Mutating a minibinder against a DUF7693 domain-containing protein

The target is a DUF7693 domain-containing protein from Burkholderiaceae.

Target sequence: MSAIQASEIVEVFRQALRGEIAVKVEGDESWDKIYCGDVEFMFGEWRIVVFNDCSEFDYVSSALAPDGREGEFDDWWPGSPVDMLTMEELAAMENLVESLEPEVRA

Starting binder sequence: RILIRQRRNIAFYAEDGYLYRYDARTGDTYRLAPVSESYTREELIALIYRIKRKYKGDFSKYELVQ

Folding the sequences together gives this model.
Amino acid sequence: MSAIQASEIVEVFRQALRGEIAVKVEGDESWDKIYCGDVEFMFGEWRIVVFNDCSEFDYVSSALAPDGREGEFDDWWPGSPVDMLTMEELAAMENLVESLEPEVRA
Amino acid sequence: RILIRQRRNIAFYAEDGYLYRYDARTGDTYRLAPVSESYTREELIALIYRIKRKYKGDFSKYELVQ
Repeated sequence: MSAIQASEIVEVFRQALRGEIAVKVEGDESWDKIYCGDVEFMFGEWRIVVFNDCSEFDYVSSALAPDGREGEFDDWWPGSPVDMLTMEELAAMENLVESLEPEVRA
Repeated sequence: RILIRQRRNIAFYAEDGYLYRYDARTGDTYRLAPVSESYTREELIALIYRIKRKYKGDFSKYELVQ
């Protein structure tokens, strides 16, 4: 099973920005209520954990691809996926995740 | 001071032999680690990520400066 490449994650982020895949925050708290910490998302069928540092979309801590491949920050360093986004894309990602609300559990 | 990395809310800079983190939302500045003029920008960015990952962004263990 191939390792997840940073460029795959960048494309997933770009698909989300284009509205091509749905994004959901997992867990109980919205992005803007977490001062600092890992936040788990579903980007379409990708499970991606992003580190929130003072509301900044800072780095990808880990990812699980739909085909079962796994990756984490050390696998991509020095090529952090978030650092491959343009400044405009990064700002748009932060606006997107700030808009997400956790699902209410039944 | 030498700006190493700045995003919307957080800036990292070097000054007087130390790396600092400034949080624009709180106004807090933390002294993170000694650095030297021989460090490249890439080495400083790697240090920033190492510190973030070690403490998961909890900088309260570092010296708060005014």

All structures and binding effects described here are computed predictions, not measurements.

Problem 1. Is the binder mutant I10N/R25E an upgrade over the starting design, its parent? Solution. No, it is a predicted downgrade. In the parent, strand residue I10 lies against target C54 and E56, while loop residue R25 hydrogen-bonds to target S55 and the C54 backbone. The mutant has no reliable modelled placement. Losing both a hydrophobic side chain and a positive charge may suit this acidic patch poorly, though neither mutation is tested alone.

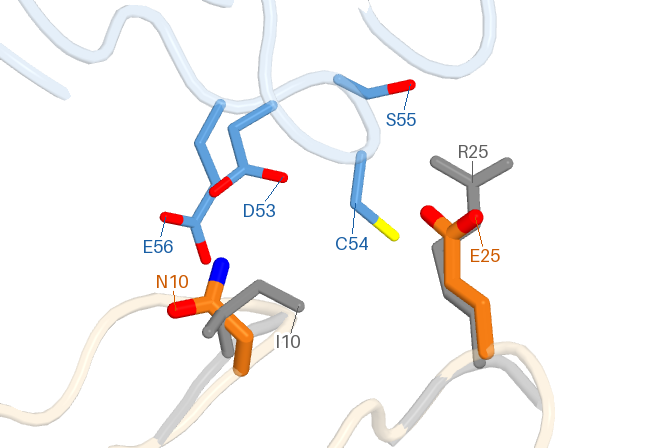
I10N/R25E laid onto the parent's pose, with old side chains gray, new ones orange and target D53, C54, S55 and E56 blue. Throughout, dashed lines are the polar contacts of just the one model drawn; the discussion ignores those that don't recur across predictions.

Problem 2. Would R5L/I10S/Y49K count as affinity maturation? Solution. No, predicted affinity erodes sharply, and the parent stays. Binder R5, on the first strand, forms a salt bridge with target D83, and helix residue Y49 nestles against target Y59, F73 and W77. The mutant cannot be placed with confidence. Making binder positions 10 and 49 more polar together plausibly weakens two separate packing sites.

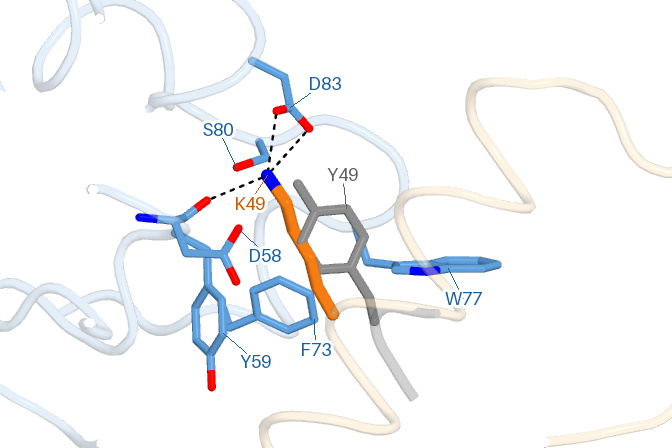
Y49K beside target Y59, F73, W77 and D83.

Problem 3. Is D23M/K56S harmful or helpful? Solution. Harmful, by prediction, so it is set aside. The parent's strand residue D23 hydrogen-bonds to target Y35, and its loop residue K56 pairs with target D38 while resting on F51. The new contacts are uncertain, but methionine is a poor hydrogen-bond partner and serine lacks lysine's reach and charge, so either loss could matter.

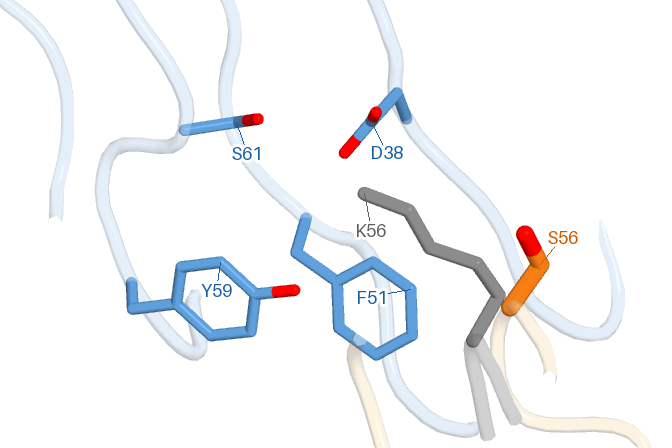
K56S near target D38, F51, Y59 and S61.

Problem 4. If R8H/N9V/D23I were the only difference from the parent, would binding stay the same? Solution. No, it is expected to decrease, and the parent stands. Binder loop residue R8 forms salt bridges with target E94 and E98, and its neighbour N9 hydrogen-bonds to the target C54 backbone. No dependable pose emerges for the mutant. Histidine is short and mostly neutral, and valine and isoleucine side chains cannot hydrogen-bond, so several polar links probably disappear.

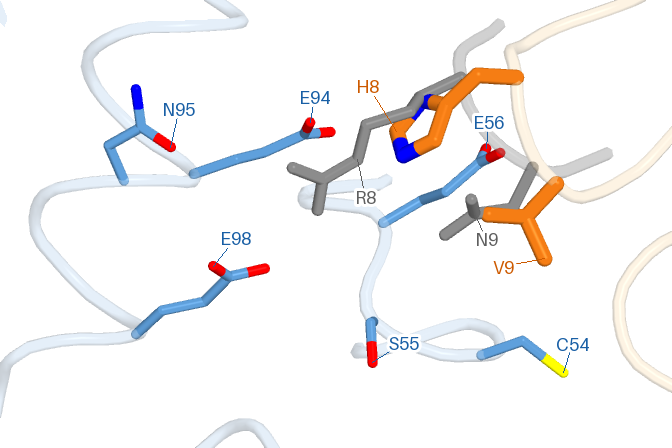
R8H/N9V with target C54, S55, E56, E94 and E98.

Problem 5. How does I10K/R25K look for binding? Solution. Unremarkable: predicted binding is about unchanged, and the mutant is not adopted. Binder K10 gives up isoleucine's packing against target C54 and E56 but forms salt bridges with E56 and D58. Binder K25 still hydrogen-bonds to target S55 but leaves C54. The new charge pairing may offset the lost packing.

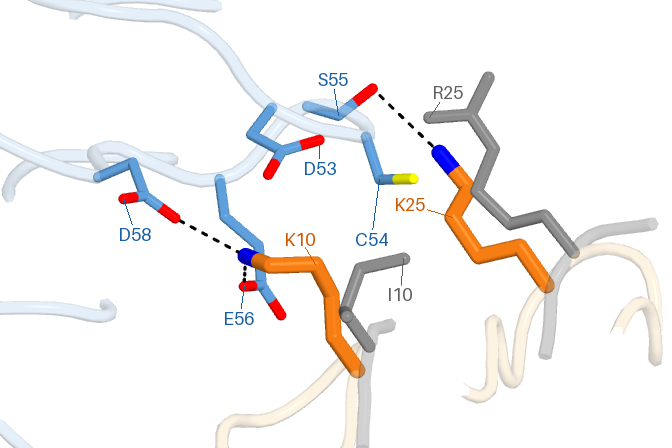
I10K/R25K alongside target D53, C54, S55, E56 and D58.

Problem 6. Would leaving R5K/R25E/A46E off the panel mean missing a better binder? Solution. No, it is predicted to bind about the same, so the parent remains. Binder K5 loses the bridge to target D83, and binder E25 only grazes target C54. On the binder helix, E46 meets target W77 as alanine does in the parent. Binder R7 trades its bridge to target D83 for one to E94. The arginines at binder positions 5 and 25 therefore seem dispensable.

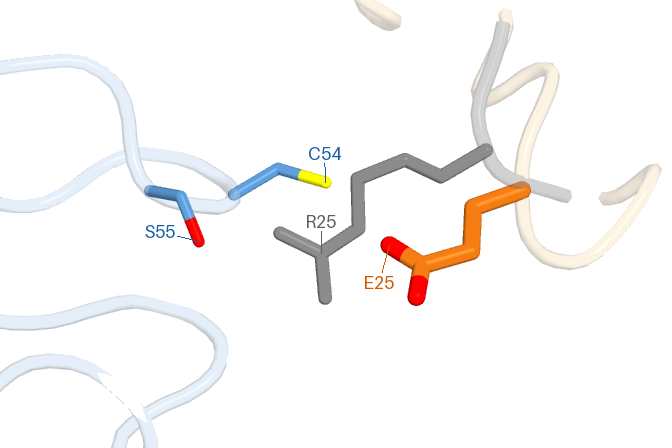
R25E next to target C54 and S55.

Problem 7. Is R8Y/R21F/D23K an upgrade over the parent? Solution. No, it is a computed downgrade and goes no further. It removes the charges that link binder R8 to target E94 and E98, and binder strand residue R21 to target D53. It also replaces the aspartate that bonds to target Y35. Its placement is unresolved, but aromatic rings are probably poor substitutes opposite these carboxylates.

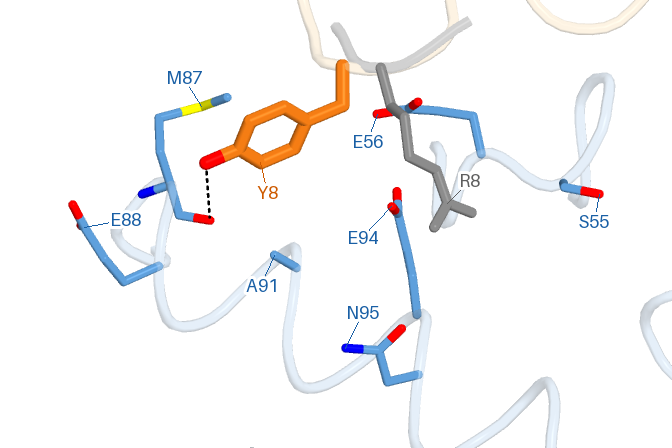
R8Y near target S55, E56, M87 and E94.

Problem 8. Does N9L/Y49R/K52Y mature affinity? Solution. No, modelled affinity falls steeply, and the parent is retained. Binder helix residue K52 normally pairs with target D53 and D58, salt bridges that tyrosine cannot make. Binder L9 lacks asparagine's hydrogen-bonding amide, and R49 brings charge to the target's aromatic patch. With no trustworthy pose, any of the three could be responsible.

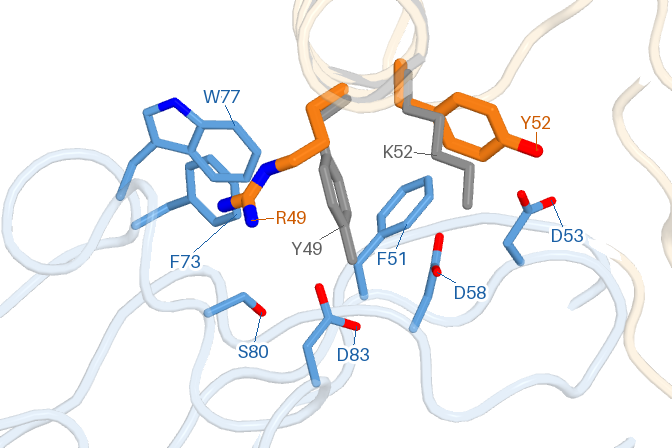
Y49R/K52Y laid onto the parent's pose, with target F51, D53, D58, F73 and W77.

Problem 9. Does R5K/I10V/R25I harm or help? Solution. It is predicted to help, and it becomes the parent. Binder V10 preserves the packing against target C54 and E56 and the backbone hydrogen bond to E56. Binder I25 sheds arginine's hydrogen bonds but stays against target C54, while binder K5 loses the bridge to target D83. Elsewhere, binder R21 gains a hydrogen bond to target Y35. Compact hydrophobic groups may suit the target cysteine, but no single mutation can claim the gain.

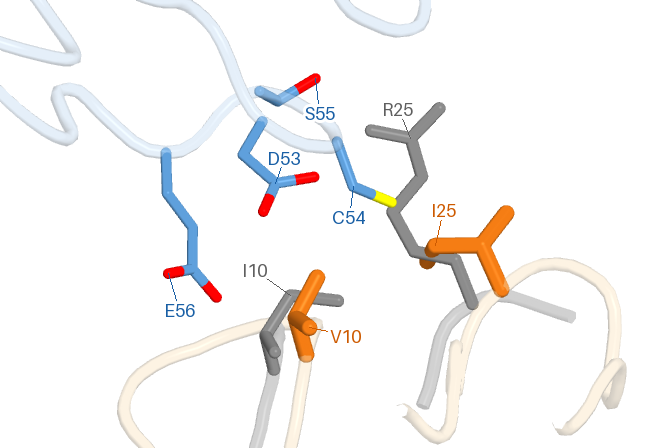
I10V/R25I beside target D53, C54, S55 and E56.

Problem 10. With R8Y/N9S/K52R as the only change to this parent, would binding remain the same? Solution. No, it is predicted to drop greatly, so the mutant is discarded. Its bound position is uncertain. Tyrosine cannot reproduce binder R8's bridges to target E94 and E98, and serine may be too short to reach the target C54 backbone. K52R conserves charge, though its broader tip could fit differently beside target F51 and D58.

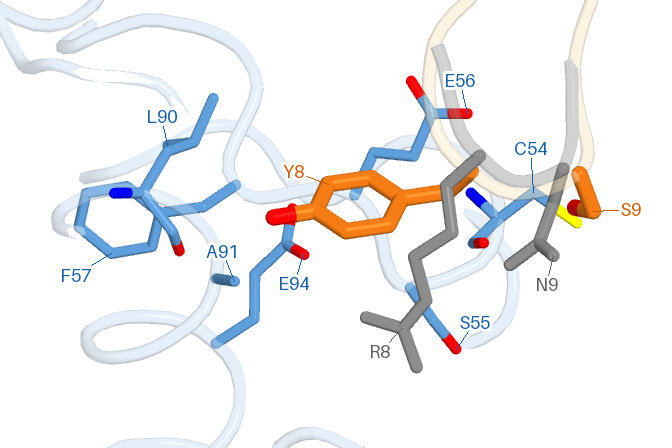
R8Y/N9S laid onto the parent's pose, with target C54, S55, E56 and E94.

Problem 11. How does binding look for F12H/Y49L? Solution. Poor: predicted binding deteriorates, and the parent stays. Binder strand position 12 only brushes target D53 with either side chain. Binder L49 keeps contact with target Y59, F73 and W77 but loses tyrosine's hydrogen bond to D83. Farther off, binder R8 loses its bridge to target E98. That loop change may contribute, but the contacts do not single out either mutation.

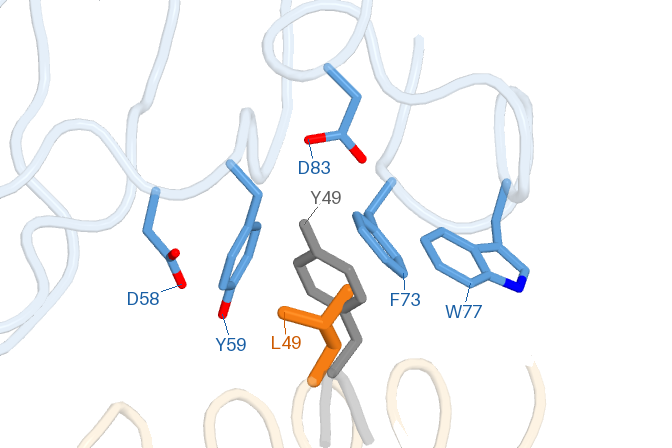
Y49L among target Y59, F73, W77 and D83.

Problem 12. Would dropping D28N/Y49L from the panel mean missing a better binder? Solution. Yes, it is predicted to bind better and becomes the parent. Binder strand position 28 has no stable target contact before or after, and L49 now touches only target W77. Elsewhere, binder V10, D23 and I25 gain packing against target D53, C54 and Y35, respectively, which may explain the improvement. Since Y49L also appears in the previous mutant, the accompanying mutation seems to matter.

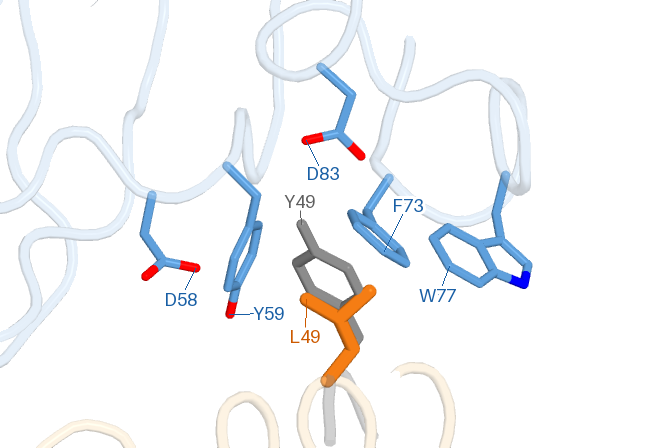
Y49L with target D58, Y59, F73, W77 and D83.

Problem 13. Is V10F/I25F/K56Q an upgrade for binding? Solution. No, it is a large predicted downgrade and is not kept. The parent's V10 and I25 both sit against target C54, and its K56 pairs with target D38. The mutant finds no convincing pose. Two phenyl rings may crowd the cysteine, and neutral glutamine cannot preserve the salt bridge.

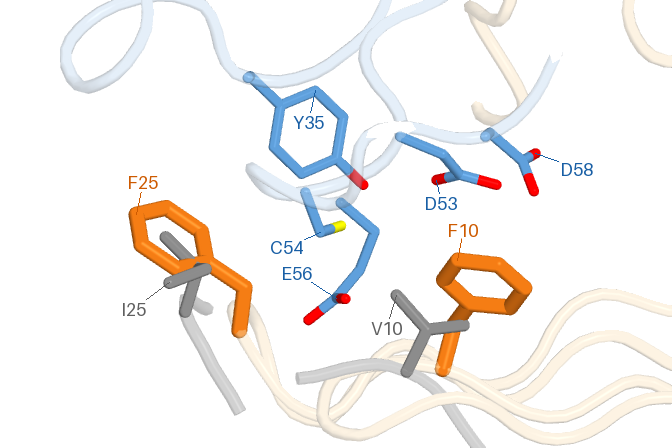
V10F/I25F near target Y35, D53, C54 and E56.

Problem 14. Would I25R/L49K/K52R be considered affinity-maturing? Solution. No, it erodes computed affinity, leaving the parent in place. Binder R25 hydrogen-bonds to target S55 and the D32 and I34 backbones, but loses isoleucine's packing against Y35. Binder K49 adds a bridge to target D83, while binder R52 keeps target D58 and leaves F51. The bridge from binder K56 to target D38 also disappears. The added polar contacts, which must compete with water, may not repay these losses.

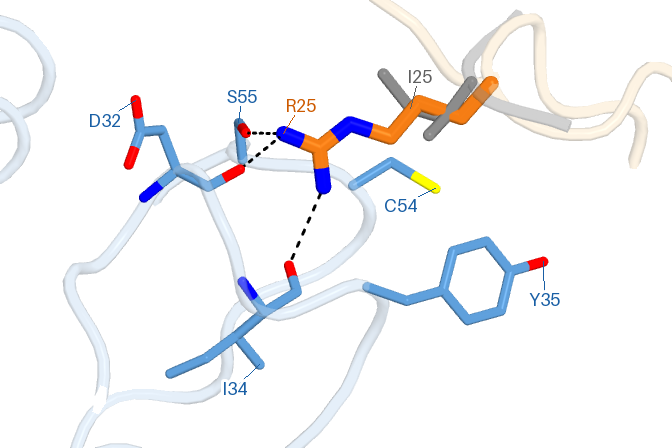
I25R beside target D32, I34, Y35, C54 and S55.

Problem 15. Is A11K/F12H/F59Y harmful or helpful? Solution. Very helpful, by prediction, and all three mutations carry forward. Binder strand position 11 has no lasting target contact either way. Binder H12 loses a faint touch on target D53, and binder loop residue Y59 loses phenylalanine's packing against target Y35. New salt bridges appear elsewhere, from binder R7 to target E56 and from binder K52 to target D53. An indirect effect on binder shape or charge is possible, but the contacts do not explain so large a gain.

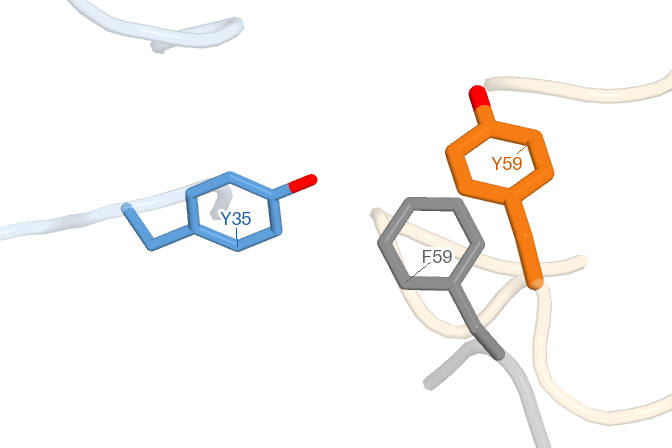
Binder F59Y with target Y35.

Problem 16. If only E42W/L49E/R53K separated a mutant from the parent, would binding be unchanged? Solution. No, it is expected to fall sharply, so the parent stands. Along the parent's helix, E42 skims target P78, L49 lies against target F73 and W77, and R53 rests on target Y59 and F73 while pairing with D74. The mutant's contacts cannot be assigned reliably. Glutamate probably suits an aromatic patch bordered by acids poorly, and lysine lacks arginine's flat stacking group, though the bulky tryptophan could also contribute.

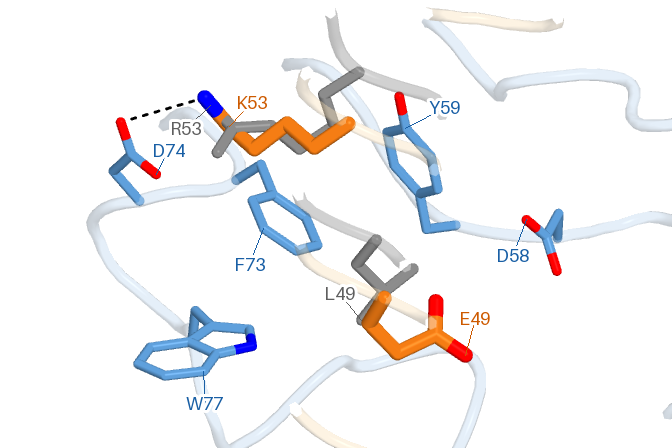
L49E/R53K among target Y59, F73, D74 and W77.

The best design overall is the mutant from Problem 15. It carries R5K/I10V/A11K/F12H/R25I/D28N/Y49L/F59Y, has a confidently modelled interface and is predicted to bind far better than the start.

Final binder sequence: RILIKQRRNVKHYAEDGYLYRYDAITGNTYRLAPVSESYTREELIALILRIKRKYKGDYSKYELVQ

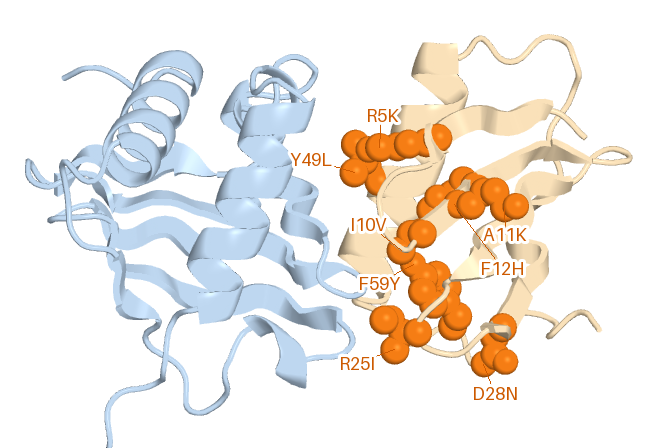
The final complex, with the target pale blue, the binder pale orange and side chains that differ from the start as orange spheres.

The predictions favor a binder that meets this target's acids with long, positive side chains. Binder R7 pairs with target E56 and D58, R8 with target E94 and E98, and R21 with target D53. From the binder's helix and following loop, K52 pairs with target D53 and D58, R53 with target D74, and K56 with target D38. Hydrogen bonds run from binder N9 to the target C54 backbone, from binder D23 to target Y35, and from the backbone of binder residues 8 to 10 to target E56.

Between these polar links, the predictions favor modest hydrophobic groups: binder V10 and I25 around target C54, and binder A46 and L49 against target W77. Binder positions 10, 25 and 46 also tolerate charge in some combinations, and positions outside the interface are worth varying.

The predictions disfavor mutants that remove the positive charge at binder position 8, 21, 52 or 56, replace N9 or D23, put aromatic rings at both 10 and 25, or place a charge at 49. Even the two mutants carrying K52R fare worse. Every mutation is tested in company, so these preferences are inferences from combinations.